The binder, an antibody Fv, covers a patch of a bacterial plasmid stabilization protein where a helix lies beside strands and loops rich in arginine and lysine. All structures and binding outcomes here are computed predictions, not measurements.

Target: MLVEYERSFLRDIKAIKDRNIKKDLENLILHVKKADSLHEIGQLKKISGYKDYYRIRIRNYRIGIKLKGETLIFIRVLPRKDIYRYFP

Starting design: VH: EVQLQQSGPELVKPGASVKISCKASGYTFTEYSMNWVKQSPEKSLEWIGEMDTDDGDTTYNQNFKAKATLTVDQSSSTAYMQLKSLTSEDSAVYYCARIEIGEDSSNYRGMDVWGTGTTVTVSS VL: DIQMTQSPASLSASVGATVTITCRTSENVNNSIAWYQQRQGKSPQLLVYAADKLEDGVPSRFSGSGSGTQYSLKINSLQSEDVARYYCQHYYLNIITFGGGTQLEIK

Computed backbone of the complex, before any changes:
Amino acid sequence: MLVEYERSFLRDIKAIKDRNIKKDLENLILHVKKADSLHEIGQLKKISGYKDYYRIRIRNYRIGIKLKGETLIFIRVLPRKDIYRYFP
Amino acid sequence: EVQLQQSGPELVKPGASVKISCKASGYTFTEYSMNWVKQSPEKSLEWIGEMDTDDGDTTYNQNFKAKATLTVDQSSSTAYMQLKSLTSEDSAVYYCARIEIGEDSSNYRGMDVWGTGTTVTVSS
Amino acid sequence: DIQMTQSPASLSASVGATVTITCRTSENVNNSIAWYQQRQGKSPQLLVYAADKLEDGVPSRFSGSGSGTQYSLKINSLQSEDVARYYCQHYYLNIITFGGGTQLEIK
Repeated sequence: MLVEYERSFLRDIKAIKDRNIKKDLENLILHVKKADSLHEIGQLKKISGYKDYYRIRIRNYRIGIKLKGETLIFIRVLPRKDIYRYFP
Repeated sequence: EVQLQQSGPELVKPGASVKISCKASGYTFTEYSMNWVKQSPEKSLEWIGEMDTDDGDTTYNQNFKAKATLTVDQSSSTAYMQLKSLTSEDSAVYYCARIEIGEDSSNYRGMDVWGTGTTVTVSS
Repeated sequence: DIQMTQSPASLSASVGATVTITCRTSENVNNSIAWYQQRQGKSPQLLVYAADKLEDGVPSRFSGSGSGTQYSLKINSLQSEDVARYYCQHYYLNIITFGGGTQLEIK
């Protein structure tokens, strides 16, 4: 799958101090890039009530993603208690 | 002090469904994810799925997606697993187990407390 | 999918011996490894988490080590109460996988 990153996602990553969370994010992104279709990404969950908006769970974090054409756009990565205030 | 008390043994017929409960006590229920694990008679362990007990976000082992449904009731600090379309292959001991949802650390904490286990026997 | 091999499948040793159980993964799991002890008829109990961190209340004769794709549980000064089945477990991309287990006996 093609992957793009919004500035907000890159900013959220910089705010994460934990190296293990960052390693998990890196591995997840590599897994997404290797996938041929959305179906192969078992971690991906559609957000109810929003077209083409998805989330992925990593420990206590959530990743907000938008599908645009064939490209997955990583928009936010925030703690689970915060993500839905700012995403979608 | 910290306990995960599971419901009692189940003897069921093929094709039936069963719902196993796991009642948590002695800790803040929403600070830990709840996991379910199958132990076969051959003693192999298979992870079934994980639920964030606060927001309900659930991850399933693909082998169990059509078999198991995980739910929680926060008000009673109780997790549930429903198994459907039971066959003899589903005869096993089923455990619930918690994993800490750490905000200050990403280190994998493991399943530090396990439930008492629920034996499911599927008979003809 | 990540593959996991636990060895040996069974192990017999004398009281006071040192034993090692090994777990190999097909991918680097970034030390997201836990080890469990299950005594006959009991629920599993956590021994080690994050590859090398000892759970509170576990005797110091237990230790975990390793990195990348290979991890080990070591039991020093084996005691008779250590007769149990041992499992490694890893967490990778939200998926949890158990090793096949190792049955430890005292001879």

Binder residues are marked VH or VL, and unmarked residues belong to the target. Numbering is sequential along each chain.

## Mutant 1

Problem: VH Asp57 forms salt bridges with Arg55 and Arg62, while VH Ser106 hydrogen-bonds to Asp18, Ile21 and Arg59. Is changing VH aspartate 57 to leucine and VH serine 106 to aspartate neutral for binding?

Solution: No, it is predicted to be detrimental. No reliable pose emerges, possibly because both polar networks are disturbed.

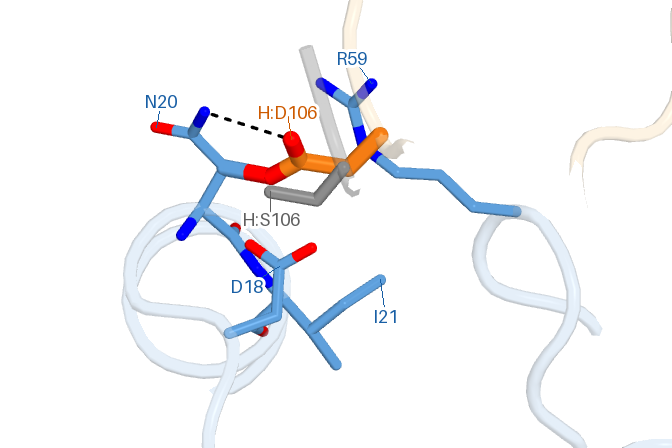
VH serine 106 to aspartate, with the old side chain gray, the new one orange, and target Asp18, Asn20, Ile21 and Arg59 blue. Dashes in these pictures mark polar contacts in a single prediction; the text goes by what most predictions agree on, which may be fewer bonds.

## Mutant 2

Problem: VH Ser105 grazes Asp18, and VL Asn94 hydrogen-bonds to the Arg57 backbone. Is VH serine 105 to histidine with VL asparagine 94 to tryptophan bad news?

Solution: Yes, predicted binding suffers. The binder's placement becomes uncertain; tryptophan may be too bulky here, though neither substitution is tested alone.

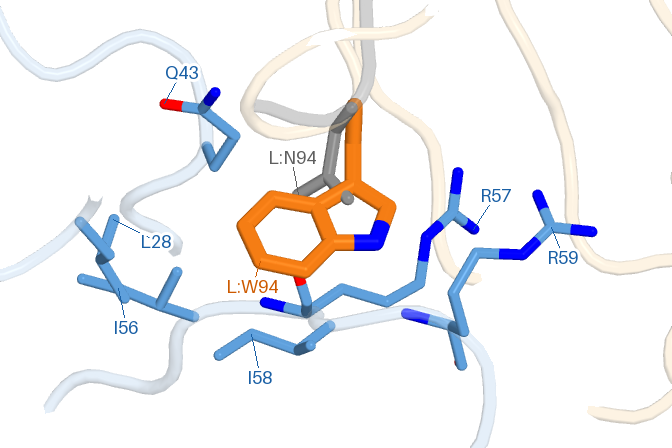
VL asparagine 94 to tryptophan, near Leu28, Gln43 and Arg57.

## Mutant 3

Problem: VL Tyr92 rests against Asn27. Does VL tyrosine 92 to alanine make a stronger binder?

Solution: No, a weaker one is predicted, with no dependable pose. Alanine probably cannot replace the ring's packing against the helix.

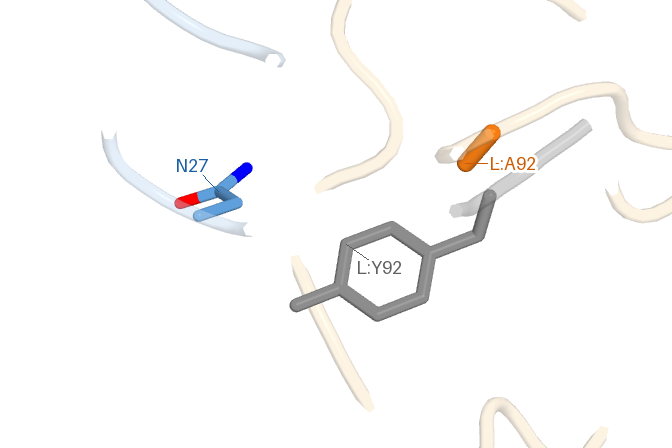
VL tyrosine 92 to alanine, beside Asn27.

## Mutant 4

Problem: VH Asp54 pairs with Arg80, and VH Ser106 bonds to Asp18, Ile21 and Arg59. How does VH aspartate 54 to glutamate with VH serine 106 to arginine fare?

Solution: It fares worse in prediction. No trustworthy pose shows why, though either longer side chain might fit poorly.

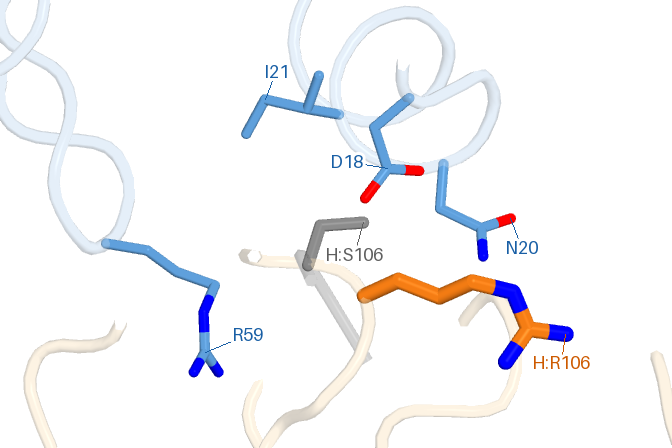
VH serine 106 to arginine, among Asp18, Asn20, Ile21 and Arg59.

## Mutant 5

Problem: Besides hydrogen-bonding, VH Ser106 nestles against Asn20 and Ile21. Is VH serine 106 to isoleucine neutral?

Solution: No, modelled binding weakens and the pose is unresolved. A small polar residue seems to suit this loop in the starting design.

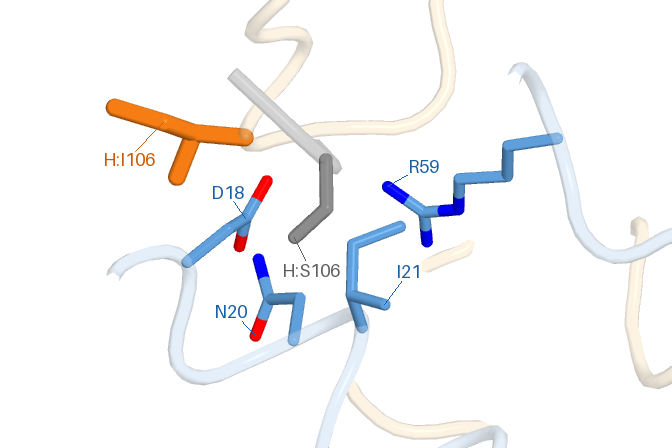
VH serine 106 to isoleucine, among Asp18, Asn20, Ile21 and Arg59.

## Mutant 6

Problem: VH Glu100, in CDR-H3, has no consistent target contact. Does VH glutamate 100 to tyrosine hurt?

Solution: No, predicted binding rises sharply, and this mutant replaces the starting design as the best so far. The tyrosine's backbone bonds to Arg59, VH Ile101 shifts from Asn60 to Arg59, and VH Ser105 bonds to Asp18. The benefit probably comes from resettling the loop.

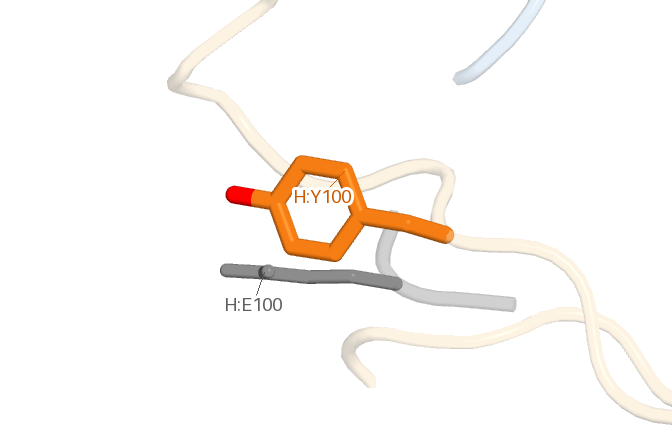
VH glutamate 100 to tyrosine, with no target residue near enough to draw.

## Mutant 7

Problem: VH Asp57 now pairs with Lys45, Arg55 and Arg62, and VH Tyr108 lies against Ile21 and Arg59. Does VH aspartate 57 to glutamine with VH tyrosine 108 to phenylalanine bind more strongly?

Solution: No, it is expected to bind more weakly. The pose shifts, glutamine touches Lys45 and Arg55 without salt bridges, and phenylalanine only brushes Arg59. Lost charge and lost packing may both matter.

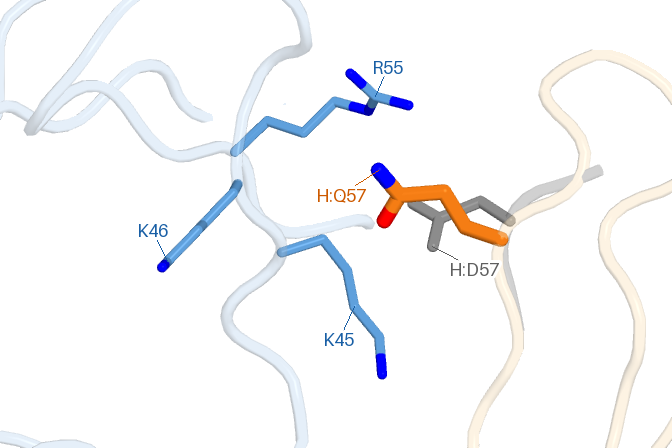
VH aspartate 57 to glutamine near Lys45 and Arg55, with the old binder overlaid on the new pose.

## Mutant 8

Problem: VL Ile95 sits against Gly42 and Gln43. How does VL isoleucine 95 to phenylalanine compare with the best design so far?

Solution: It fares about equally in prediction and is not kept. The ring covers the same residues, suggesting that either hydrophobic shape fits.

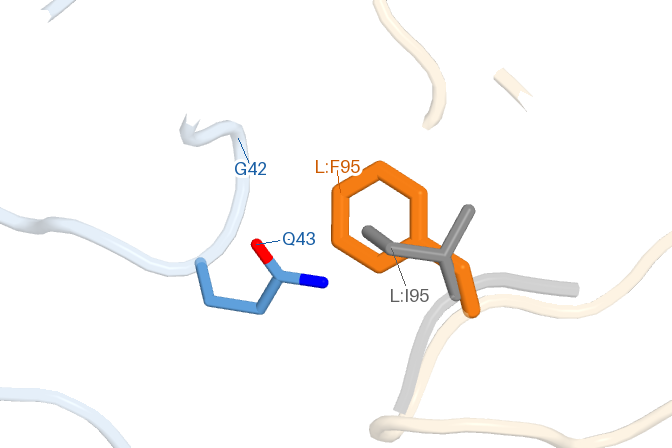
VL isoleucine 95 to phenylalanine, beside Gly42 and Gln43.

## Mutant 9

Problem: VH Asp54 pairs with Arg80, while VH Ser106 now lacks a steady partner. Is VH aspartate 54 to tyrosine with VH serine 106 to aspartate neutral?

Solution: No, it is predicted to be beneficial, and both substitutions carry forward. Tyrosine lies against Arg80 and Lys81, and aspartate skims Asp18 and Asn20. Aromatic packing along these long basic side chains may repay the lost salt bridge, but neither substitution can take sole credit.

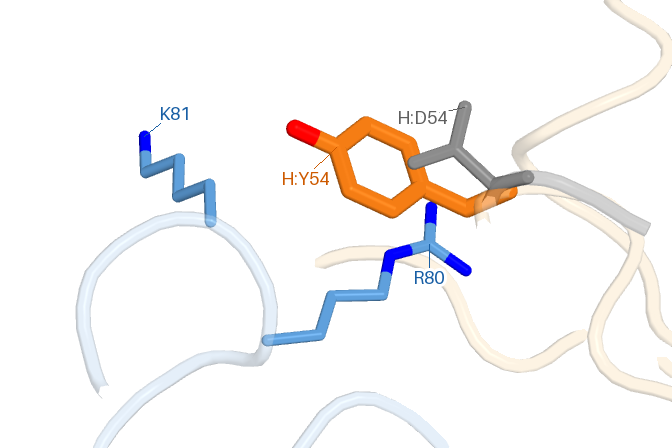
VH aspartate 54 to tyrosine, beside Arg80 and Lys81.

## Mutant 10

Problem: VH Asp52 bridges Arg62 and Arg80, and VL Tyr91 grazes Asp24. Is VH aspartate 52 to glutamate with VL tyrosine 91 to arginine bad news?

Solution: Yes, computed binding suffers badly. Glutamate pairs with Arg57 and Arg62, leaving Arg80, and the new arginine sits near Arg57. Charge repulsion and a displaced salt bridge are both plausible causes.

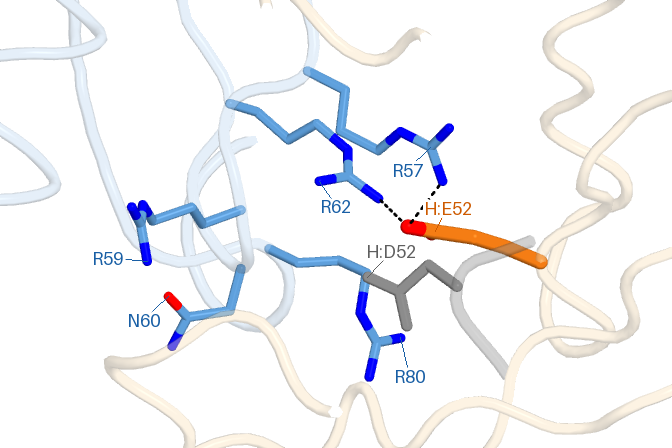
VH aspartate 52 to glutamate, among Arg57, Arg62 and Arg80.

## Mutant 11

Problem: VH Asp52 pairs with Arg80 and shares Arg62 with VH Asp55. Does VH aspartate 52 to serine with VH aspartate 55 to arginine strengthen binding?

Solution: No, predicted binding is far weaker, and no convincing pose forms. Removing two acids and adding a positive charge probably clashes with this basic patch.

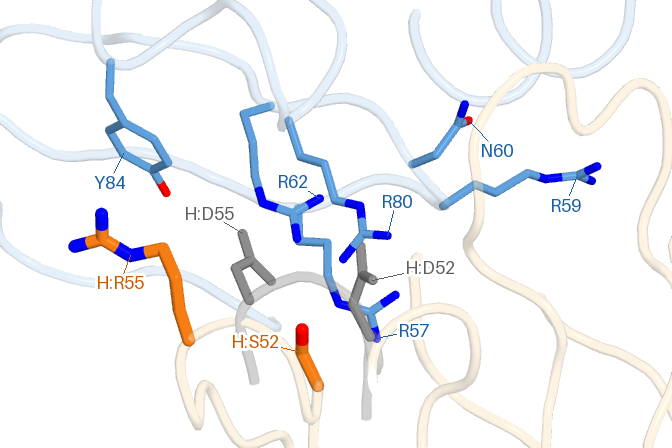
VH aspartate 52 to serine and VH aspartate 55 to arginine, near Arg62, Arg80 and Tyr84.

## Mutant 12

Problem: VH Asp57 pairs with Lys45, Arg55 and Arg62, and VH Ser105 bonds to Arg59. How does VH aspartate 57 to glutamate with VH serine 105 to asparagine fare?

Solution: Predicted binding is about equal, so neither is kept. Glutamate retains the Lys45 and Arg55 salt bridges, while asparagine makes only glancing contacts. Preserving the charge may be enough.

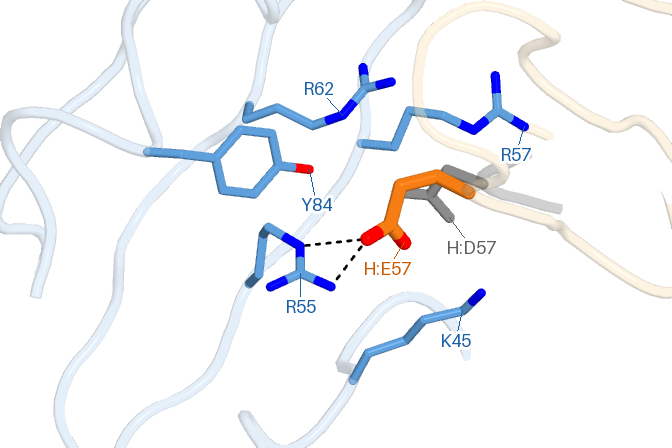
VH aspartate 57 to glutamate, among Lys45, Arg55 and Arg62.

## Mutant 13

Problem: VH Asp57 holds those same salt bridges, and VL Asn30 brushes Lys23 and Asn27. Is VH aspartate 57 to glutamine with VL asparagine 30 to arginine neutral?

Solution: No, it is predicted to be highly detrimental. Glutamine hydrogen-bonds to Arg55 and Arg62, and arginine lies against Lys23. Neutral hydrogen bonds probably replace salt bridges poorly, and a positive charge beside lysine may add to the cost.

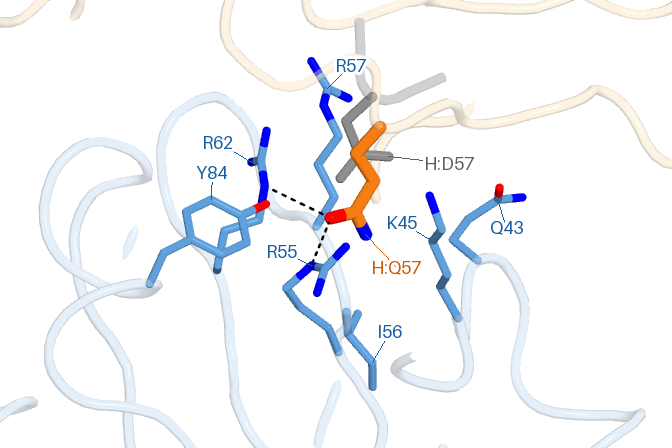
VH aspartate 57 to glutamine, among Lys45, Arg55, Arg57 and Arg62.

## Mutant 14

Problem: The VH Thr30 backbone bonds to Arg80, and VL Ile95 now has no stable contact. Does VH threonine 30 to isoleucine with VL isoleucine 95 to phenylalanine hurt?

Solution: No, modelled binding rises, and both are kept. The backbone bond survives, and phenylalanine reaches Gly42 and Gln43. Restored packing may help, but that substitution alone is neutral in mutant 8, so the credit is uncertain.

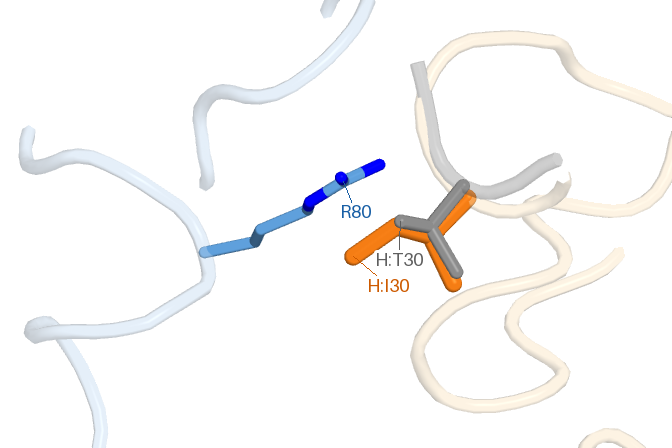
VH threonine 30 to isoleucine, beside Arg80.

## Mutant 15

Problem: VH Glu31 has no regular partner, and VH Asn107 skims Asn20 and Arg59. Does VH glutamate 31 to aspartate with VH asparagine 107 to isoleucine make a stronger binder?

Solution: No, it is predicted to bind about as well and is set aside. Aspartate only grazes Arg80, and isoleucine Asn20, so both positions seem peripheral.

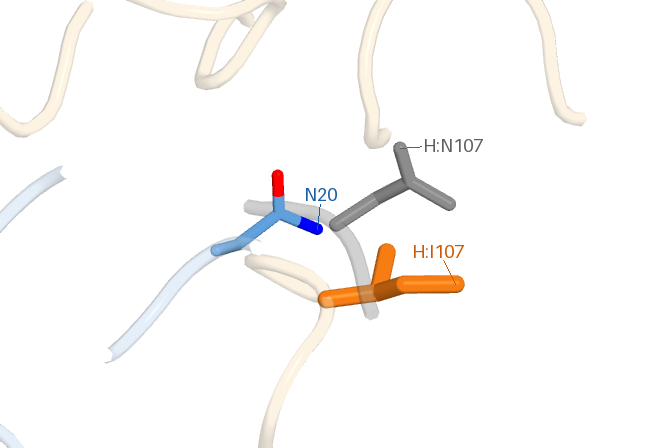
VH asparagine 107 to isoleucine, beside Asn20.

## Mutant 16

Problem: VH Tyr54 rests on Arg80 and Lys81, and VH Ile101 on Arg59. How does VH tyrosine 54 to arginine with VH isoleucine 101 to leucine fare?

Solution: It fares worse in prediction. Leucine adds contact with Asn60 and Arg80, but arginine brings positive charge close to Arg80. Repulsion may outweigh the extra packing.

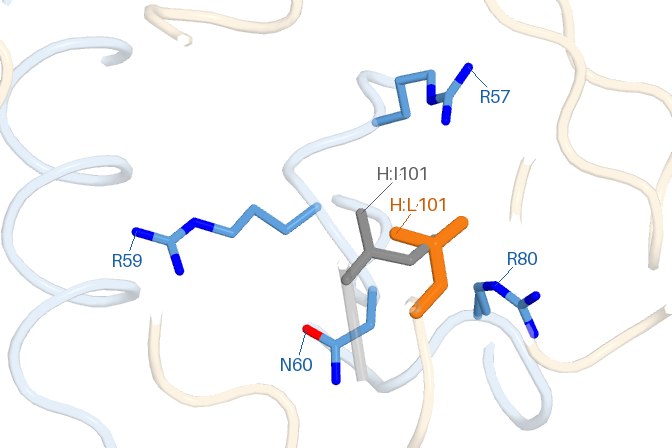
VH isoleucine 101 to leucine, near Arg59, Asn60 and Arg80.

## Mutant 17

Problem: VH Asn107 lightly touches Asn20 and Arg59. Is VH asparagine 107 to isoleucine neutral on its own?

Solution: Yes, it is predicted to be neutral and is not kept. Isoleucine just reaches Asn20, suggesting that this side chain contributes little.

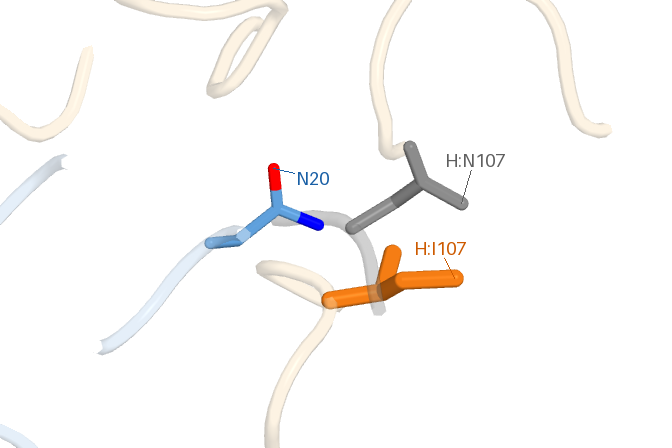
VH asparagine 107 to isoleucine, next to Asn20.

## Mutant 18

Problem: VH Glu50 lies against Arg57 and forms a salt bridge with it, while VL Phe95 covers Gly42 and Gln43. Is VH glutamate 50 to aspartate with VL phenylalanine 95 to leucine bad news?

Solution: No, predicted binding rises, and both are kept. Aspartate retains the salt bridge and leucine the packing, while VH Thr58 gains hydrogen bonds to Lys45 and Arg55, and VH Thr59 to Arg55. The shorter acid may let CDR-H2 settle better, though its effect is not isolated.

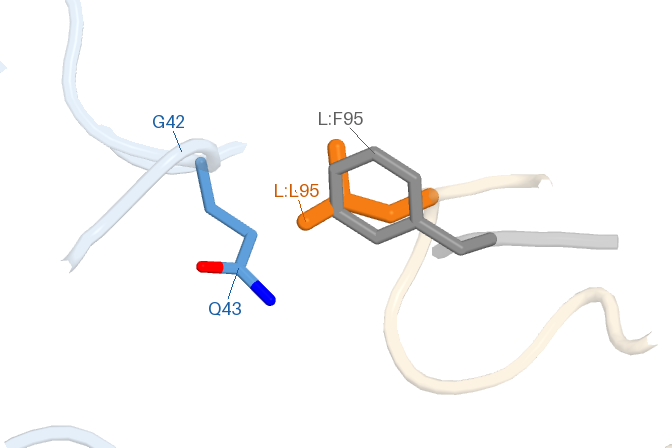
VL phenylalanine 95 to leucine, beside Gly42 and Gln43.

## What this target wants

Mutant 18 is the best design overall, with a confidently modelled interface and far better predicted binding than the start. It carries VH Ile30, VH Asp50, VH Tyr54, VH Tyr100, VH Asp106 and VL Leu95.

Final design: VH: EVQLQQSGPELVKPGASVKISCKASGYTFIEYSMNWVKQSPEKSLEWIGDMDTYDGDTTYNQNFKAKATLTVDQSSSTAYMQLKSLTSEDSAVYYCARIYIGEDSDNYRGMDVWGTGTTVTVSS VL: DIQMTQSPASLSASVGATVTITCRTSENVNNSIAWYQQRQGKSPQLLVYAADKLEDGVPSRFSGSGSGTQYSLKINSLQSEDVARYYCQHYYLNLITFGGGTQLEIK

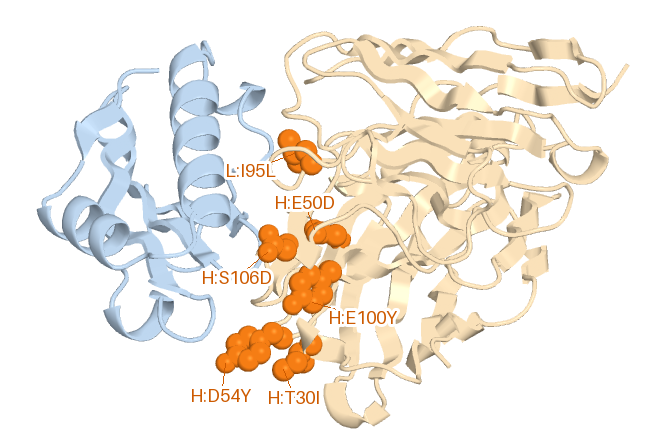
The final complex, with the target pale blue, the binder pale orange and side chains that differ from the start as orange spheres.

The predictions favor an acidic CDR-H2, with aspartates at VH 50, 52, 55 and 57 facing Lys45, Arg55, Arg57, Arg62 and Arg80, supported by hydrogen bonds from VH Thr58 and VH Thr59. Tyrosine suits VH 54, against Arg80 and Lys81. In CDR-H3, VH Tyr100 gives the clearest single gain, apparently through loop shape, while small polar residues meet Asp18 and Asn20.

On VL, they favor packing: VL Tyr92 and VL Leu93 against the helix around Asn27, and a hydrophobic side chain at VL 95 against Gly42 and Gln43. They disfavor trimming VL Tyr92 to alanine and, judging from paired substitutions, removing the charge at VH 52, 55 or 57 or placing arginine beside the target's basic residues.